# Editing a minibinder against a SnoaL-like protein

A tryptophan sits on one strand of this target, a SnoaL-like protein from Actinomycetes. The site around it mixes acidic side chains with greasy ones and is flanked by a helix and several loops. The binder is a helical miniprotein of 80 residues.

Target: MIRRRFLALALVAALTVPAAQAASATGHGPDRATVVRWVEEYLRAWRDKDDLAVGRIFTADAVYQEIPGDDAHTYVGRRSIQEYWRTITAGQTEVTTRYGEPLVQGDRAAVELWITLRANGNWLTFEETNVLYFARDGRVRRNVEYWIMRPGRFDPPARWGTRG

Starting binder: RAELFRILSLDLSDPEGREIQERILELYAELNELLRAAPRASGEERREIERQMVRVAAEMREVKERYERFVERKAREGGR

Predicted starting complex, target first:
């Protein structure tokens, strides 16, 4: 029965780990305004084919996962991300972009994107969500994309993304 | 996505290049129809949608291989 007494005392003294509170207390995550500014620059850079600007909003060692968990579609480092963006935008024209109200928690944000563009005479619509992991300086250190592409030009449904 | 845009950059004056581009876009459109139908399907209809998704995936792989052969052929011919 001695063990039960020690366990009871340990439970009483289990004023135990506030590790999650320590992370919250440091305030590491971006506010919503920071996420919105990041998204608007990302989309402007897309429309303007500005691969260098895309590179500047990522950290030098950022990981860009075009397809989650797929090494062949993962770009590591600012230079690799810039080259990827130069490649995909080269033939795009008439790019329009929309984004939904960001969901922000801790150092992560999720944002819905609706993109229409022309590529070699074909209209394409991309419906995607980006999960963004922010560094303390407001750059993104990891981007994970989930997207589908529909051939054609389509508008988002009414009230999509809840943006005003 | 880079692979899609490489295929979409093929020279349209070449009939094979046009066919490759048309085929990949057709397969994407078909995939989207299947994805739209899947949540509402059950029983045999659901099994048929699943078989068609497997077929579409296989055909997309074939288009990627066809693209690679096309690019290799053009590289050899461009040396004239």
């Amino acid at each position: 029965m001695i063990r039960r007494r020690f366990l009871a005392l340990a439970l009483v003294a289990a004023l135990t780990v506030p590790a999650a509170q320590a992370a919250s207390a440091t305030g590491h995550g971006p506010d919503r305004a920071t996420v919105v500014r990041w998204v608007e620059e990302y989309l402007r850079a897309w429309r303007d084919k500005d691969d260098l600007a895309v590179g500047r909003i990522f950290t030098a060692d950022a990981v860009y996962q075009e397809i989650p968990g797929d090494d062949a579609h993962t770009y590591v480092g600012r230079r690799s991300i810039q080259e990827y963006w130069r490649t995909i935008t080269a033939g795009q024209t008439e790019v329009t972009t929309r984004y939904g109200e960001p969901l922000v928690q801790g150092d992560r944000a999720a944002v819905e994107l609706w993109i229409t563009l022309r590529a070699n005479g074909n209209w394409l619509t991309f419906e995607e969500t980006n999960v963004l992991y922010f560094a303390r300086d407001g750059r993104v250190r990891r981007n994970v994309e989930y997207w589908i592409m529909r051939p054609g030009r389509f508008d988002p449904p009414a009230r999509w993304g809840t943006r005003g | 996505r880079a692979e899609l845009f490489r295929i979409l950059s093929l020279d349209l004056s070449d009939p094979e290049g046009r066919e490759i581009q048309e085929r990949i876009l057709e397969l994407y459109a078909e995939l989207n129809e299947l994805l739209r139908a899947a949540p509402r399907a059950s029983g045999e209809e659901r099994r048929e949608i699943e078989r068609q998704m497997v077929r579409v995936a296989a055909e997309m792989r074939e288009v990627k291989e066809r693209y690679e052969r096309f690019v290799e052929r053009k590289a050899r011919e461009g040396g004239r």

Each design edits the parent, meaning the best binder so far, and is compared with it. Every structure and every effect on binding here is computed, not measured.

## 1. Position 2

With leucine in place of the binder's Ala2, computed binding goes down sharply. In the parent, this alanine on the first helix rests against the target's Tyr84, and its backbone hydrogen-bonds to the target's Glu66. The variant has no reliable pose, so any explanation is an inference: a branched, greasy side chain may fit poorly beside that polar contact.

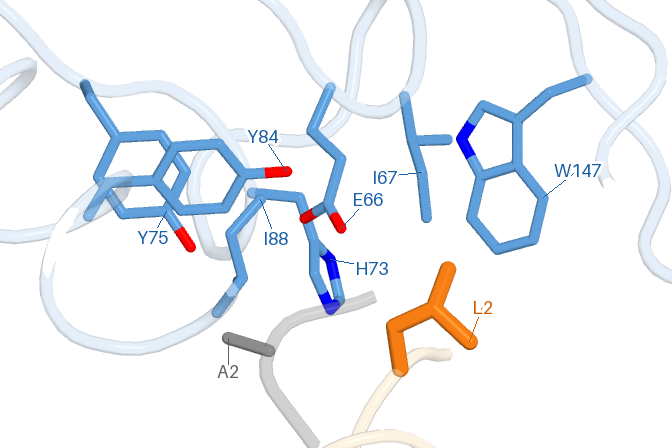
Leucine (orange) in place of Ala2 (gray), overlaid on the parent's pose, with target residues including Glu66, Tyr75 and Tyr84 in blue. Throughout, dashed lines are the polar contacts of just the one model drawn; the discussion ignores those that don't recur across predictions.

## 2. Positions 4 and 28

Valine in place of Leu4, together with tryptophan in place of Tyr28, is predicted to be very damaging. The parent's Leu4 lies against the target's Phe126 and Met149, while Tyr28, on the second helix, covers Met149 and Pro151. Valine may fall short or tryptophan may crowd the patch, but without a trustworthy pose neither can be singled out.

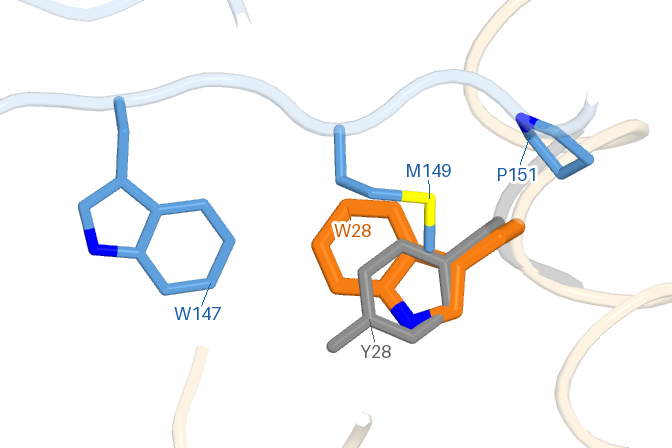
Tryptophan in place of Tyr28, near the target's Trp147, Met149 and Pro151.

## 3. Positions 4 and 5

Phenylalanine in place of Leu4 and serine in place of Phe5 are together predicted to weaken binding greatly. The parent's Phe5 nestles among the target's Ile88, Gln92, Leu117, Ala119, Leu124 and Phe126. The variant cannot be placed with confidence. Small, polar serine would plausibly leave this largely hydrophobic pocket empty, though the new ring next door could also be responsible.

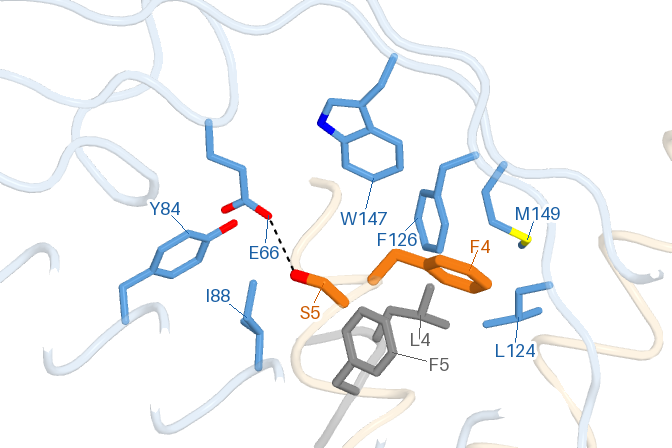
Phenylalanine in place of Leu4 and serine in place of Phe5, with the target's Ile88, Leu124, Phe126 and Met149.

## 4. Positions 3 and 10

For lysine in place of Glu3 plus methionine in place of Leu10, the predicted effect is strongly negative. The parent's Glu3 only grazes the target's His73, and Leu10, in a loop, bonds to the target's Asn120 through its backbone. No dependable pose emerges, and these modest side-chain roles do not explain so large a loss.

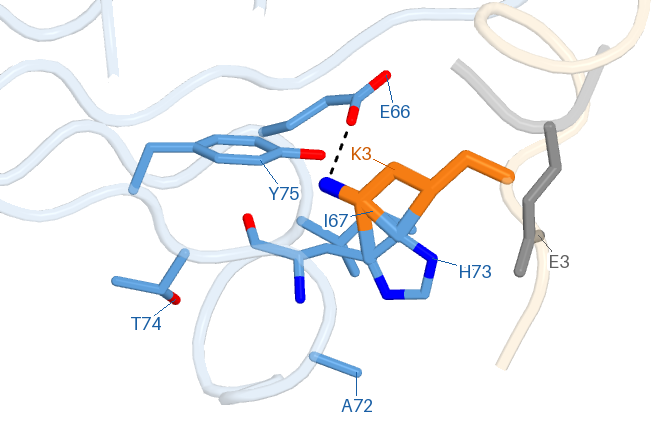
Lysine in place of Glu3, near the target's Glu66, His73 and Tyr75.

## 5. Positions 3 and 10 again

Arginine in place of Glu3 with lysine in place of Leu10 is predicted to diminish binding severely. Again the pose is uncertain. Like the previous design, this one reverses the charge beside the target's His73 and replaces the leucine whose backbone meets Asn120. Either the acid or the leucine's support of the binder's loop might matter.

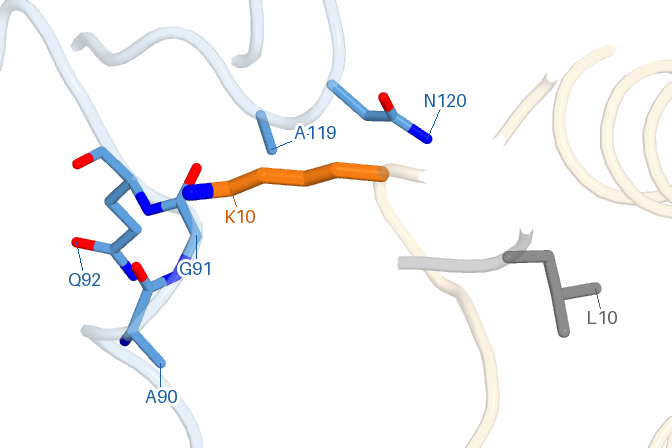
Lysine in place of Leu10, overlaid on the parent's pose near the target's Gln92, Ala119 and Asn120.

## 6. Position 5

Methionine in place of Phe5 is predicted to be tolerated, leaving the design about level with the parent. It keeps contact with the target's Ile88 and Gln92 but loses Leu117, Ala119, Leu124 and Phe126. A long, flexible, nonpolar side chain apparently fills enough of the pocket. The edit is not carried forward.

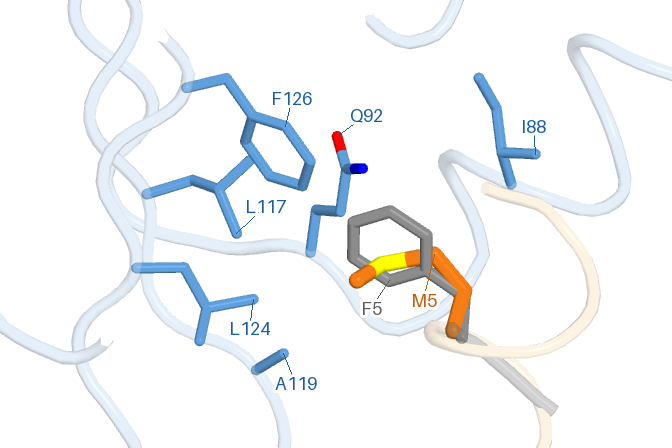
Methionine in place of Phe5, among the target's Ile88, Gln92, Leu117 and Phe126.

## 7. Position 5 again

With valine in place of Phe5, computed binding goes down steeply. The ring's contacts, from the target's Ile88 across to Phe126, give way to an unresolved pose. Since methionine is tolerated, being hydrophobic seems insufficient here. Valine probably lacks the reach, and its branching near the backbone is also less suited to a helix.

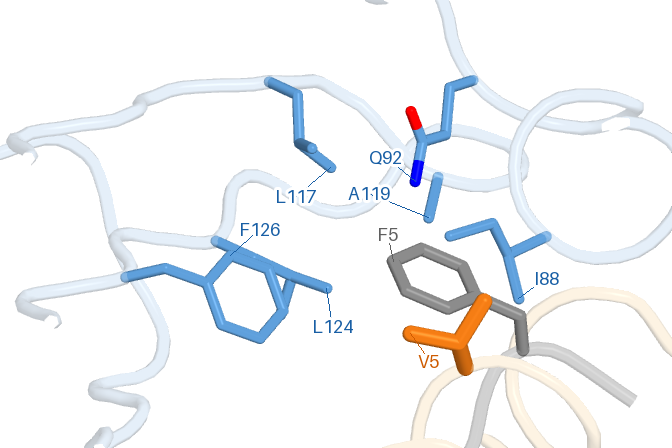
Valine in place of Phe5, with the target's Ile88, Leu117, Leu124 and Phe126.

## 8. Positions 3 and 28

Pairing valine in place of Glu3 with methionine in place of Tyr28 is predicted to weaken binding by a wide margin. The edits remove the acid near the target's His73 and the flat ring over its Met149 and Pro151, and no convincing pose remains. Aromatic rings often sit well against proline, but neither position has been changed alone, so the cause stays open.

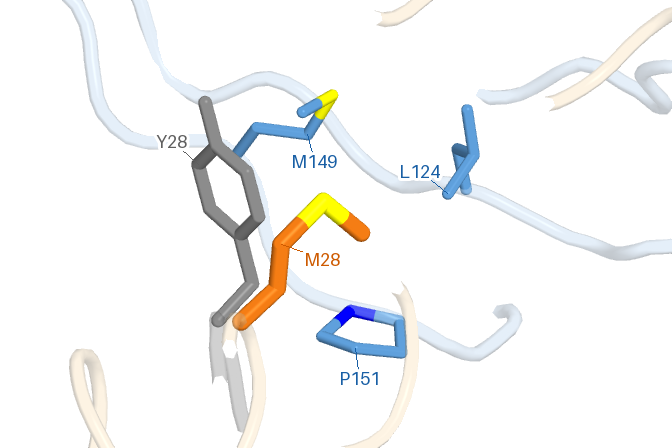
Methionine in place of Tyr28, beside the target's Leu124, Met149 and Pro151.

## 9. Positions 10 and 25

Tyrosine in place of Leu10, combined with serine in place of Leu25, has a large negative predicted effect. In the parent, Leu25 leans from the second helix onto the target's Asn122 and Pro151. Serine would likely give up that packing, while tyrosine might disturb the binder loop that meets Asn120. The variant's placement is too uncertain to tell.

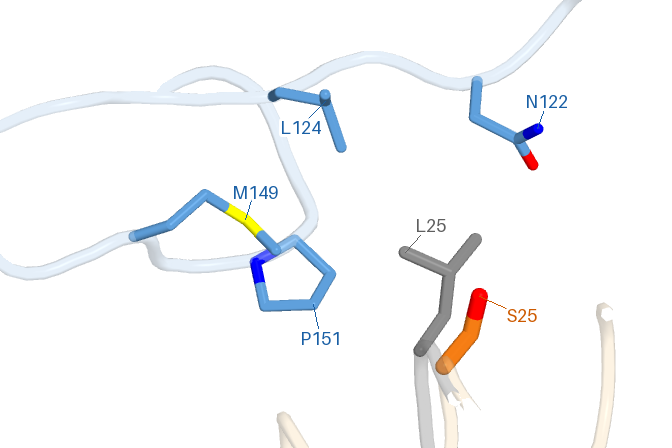
Serine in place of Leu25, overlaid on the parent's pose near the target's Asn122 and Pro151.

## 10. Position 8

Histidine in place of Leu8 is predicted to be highly damaging. The leucine, late in the first helix, touches the target's Ala119 and Leu124, and its backbone bonds to Asn120. The variant finds no credible pose. A rigid, polar ring is probably a poor partner for those nonpolar side chains.

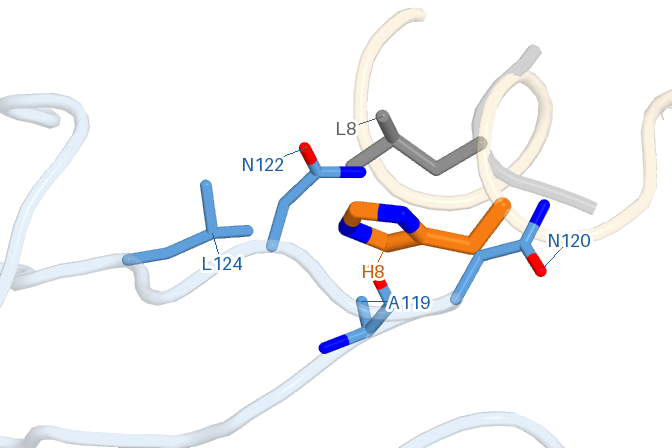
Histidine in place of Leu8, overlaid on the parent's pose beside the target's Ala119, Asn120 and Leu124.

## 11. Position 21

Valine in place of Gln21 is predicted to strengthen binding. On the second helix, glutamine hydrogen-bonds to the target's Asn120, whereas valine merely brushes Asn122. The contacts do not explain the gain, though an exposed hydrogen bond can be worth little when water offers the same. This design becomes the parent.

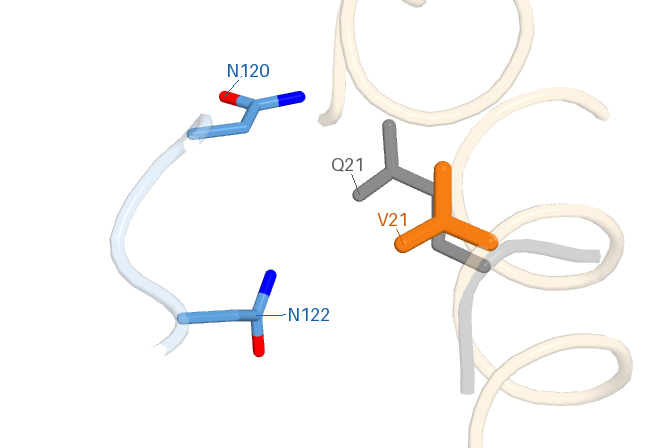
Valine in place of Gln21, near the target's Asn120 and Asn122.

## 12. Position 9

Alanine in place of Ser9 leaves computed binding essentially unchanged. Both small residues sit on the first helix and only skim the target's Asn120, so the hydroxyl appears to contribute little. The parent keeps its serine.

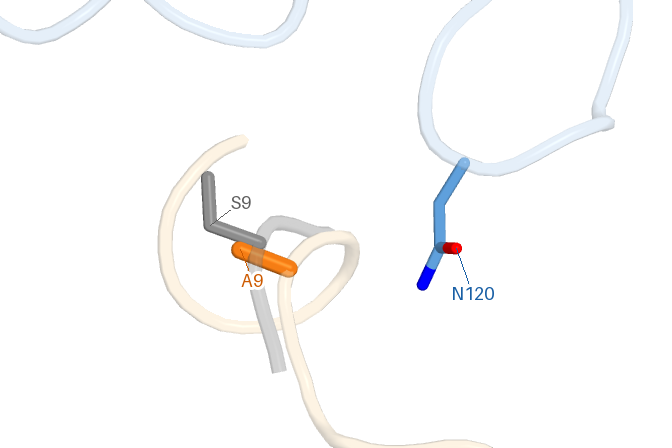
Alanine in place of Ser9, next to the target's Asn120.

## 13. Position 1

With lysine in place of Arg1, computed binding goes up. At the binder's tip, both residues form salt bridges with the target's Glu128 and Glu145, lie against Glu66, Phe126 and Trp147, and bond to Glu66 through the backbone. Lysine loses arginine's hydrogen bond to the target's Tyr84. Its compact charged end may suit this acidic, aromatic pocket better, although no new contact accounts for the gain. Lys1 joins Val21 in the parent.

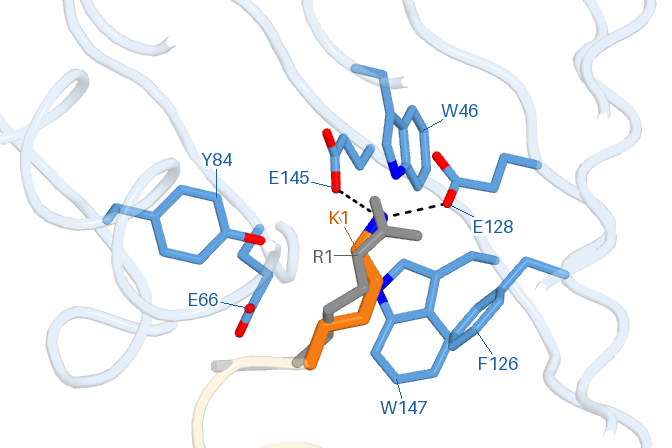
Lysine in place of Arg1, among the target's Glu66, Tyr84, Glu128, Glu145 and Trp147.

## 14. Position 5 revisited

Tryptophan in place of Phe5 is predicted to diminish binding drastically. Phenylalanine fits between the target's Ile88, Leu117, Leu124 and Phe126, but the variant has no well-defined pose. The double ring is probably too bulky. Taken with methionine and valine, this suggests a pocket that needs reach but limits width.

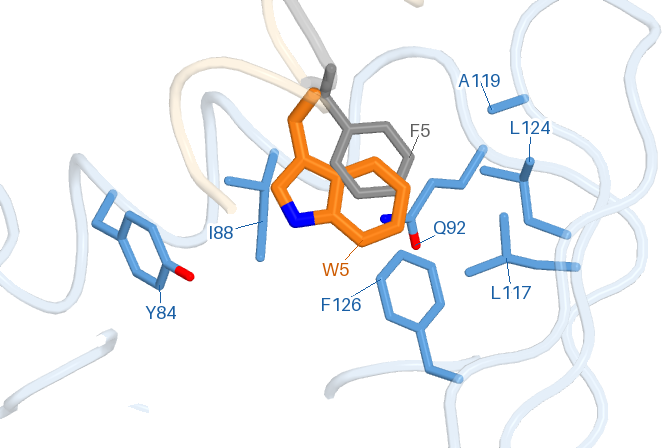
Tryptophan in place of Phe5, with the target's Ile88, Leu117, Leu124 and Phe126.

## 15. Positions 2 and 8

Glutamate in place of Ala2, along with methionine in place of Leu8, is predicted to boost binding. Glu2 keeps alanine's contacts with the target's Glu66 and Tyr84, hydrogen-bonds to Tyr75, and packs against Tyr75 and Thr87. Met8 keeps the backbone bond to the target's Asn120 while trading Leu124 for Ala119 and Asn122. The binder's unedited Glu3 also gains a hydrogen bond to the target's His73.

Position 2 can therefore hold a larger residue, so leucine's trouble there may lie in shape or polarity. Neither edit can take the credit alone, and both are kept.

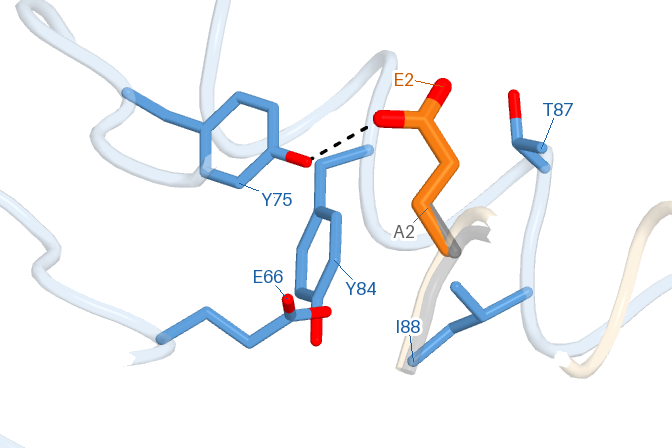
Glutamate in place of Ala2, near the target's Glu66, Tyr75, Tyr84 and Thr87.

## The resulting binder

The best design overall is design 15, carrying Lys1, Glu2, Met8 and Val21. Its interface is confidently modelled, and its predicted binding is far stronger than that of the starting binder.

Final binder: KEELFRIMSLDLSDPEGREIVERILELYAELNELLRAAPRASGEERREIERQMVRVAAEMREVKERYERFVERKAREGGR

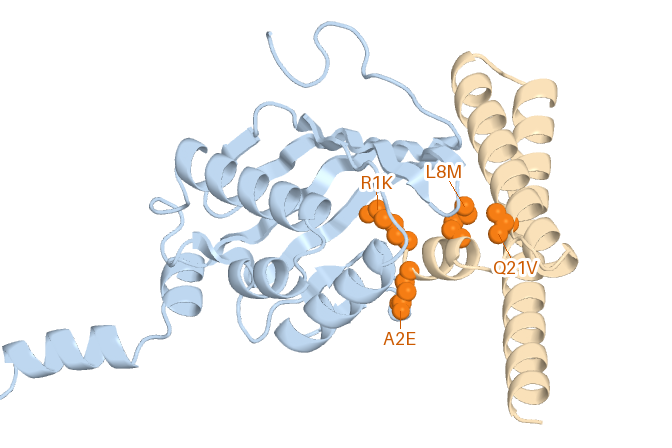
The final complex, with the target in pale blue, the binder in pale orange and the changed side chains as orange spheres.

## What this target wants

The predictions favor an interface led by the binder's first few residues. Position 1 offers a positive charge to the target's Glu128 and Glu145, with lysine preferred to arginine. Position 5 needs a nonpolar side chain of the right size beside the target's Ile88: phenylalanine or methionine, avoiding valine and tryptophan.

Glutamate at position 2, reaching the target's Tyr75, is favored together with methionine at position 8, where leucine also serves. Avoid leucine at 2 and histidine at 8. Near the target's Asn120, the predictions retain backbone bonds from positions 8 and 10, accept serine or alanine at 9, and prefer valine to glutamine at 21.

The binder's Leu4, Leu25 and Tyr28 cover the target's patch around Met149 and Pro151, and Glu3 meets His73. Keeping these and Leu10 is the cautious choice: every design that alters them loses much of its predicted binding, although each is only ever changed as part of a pair.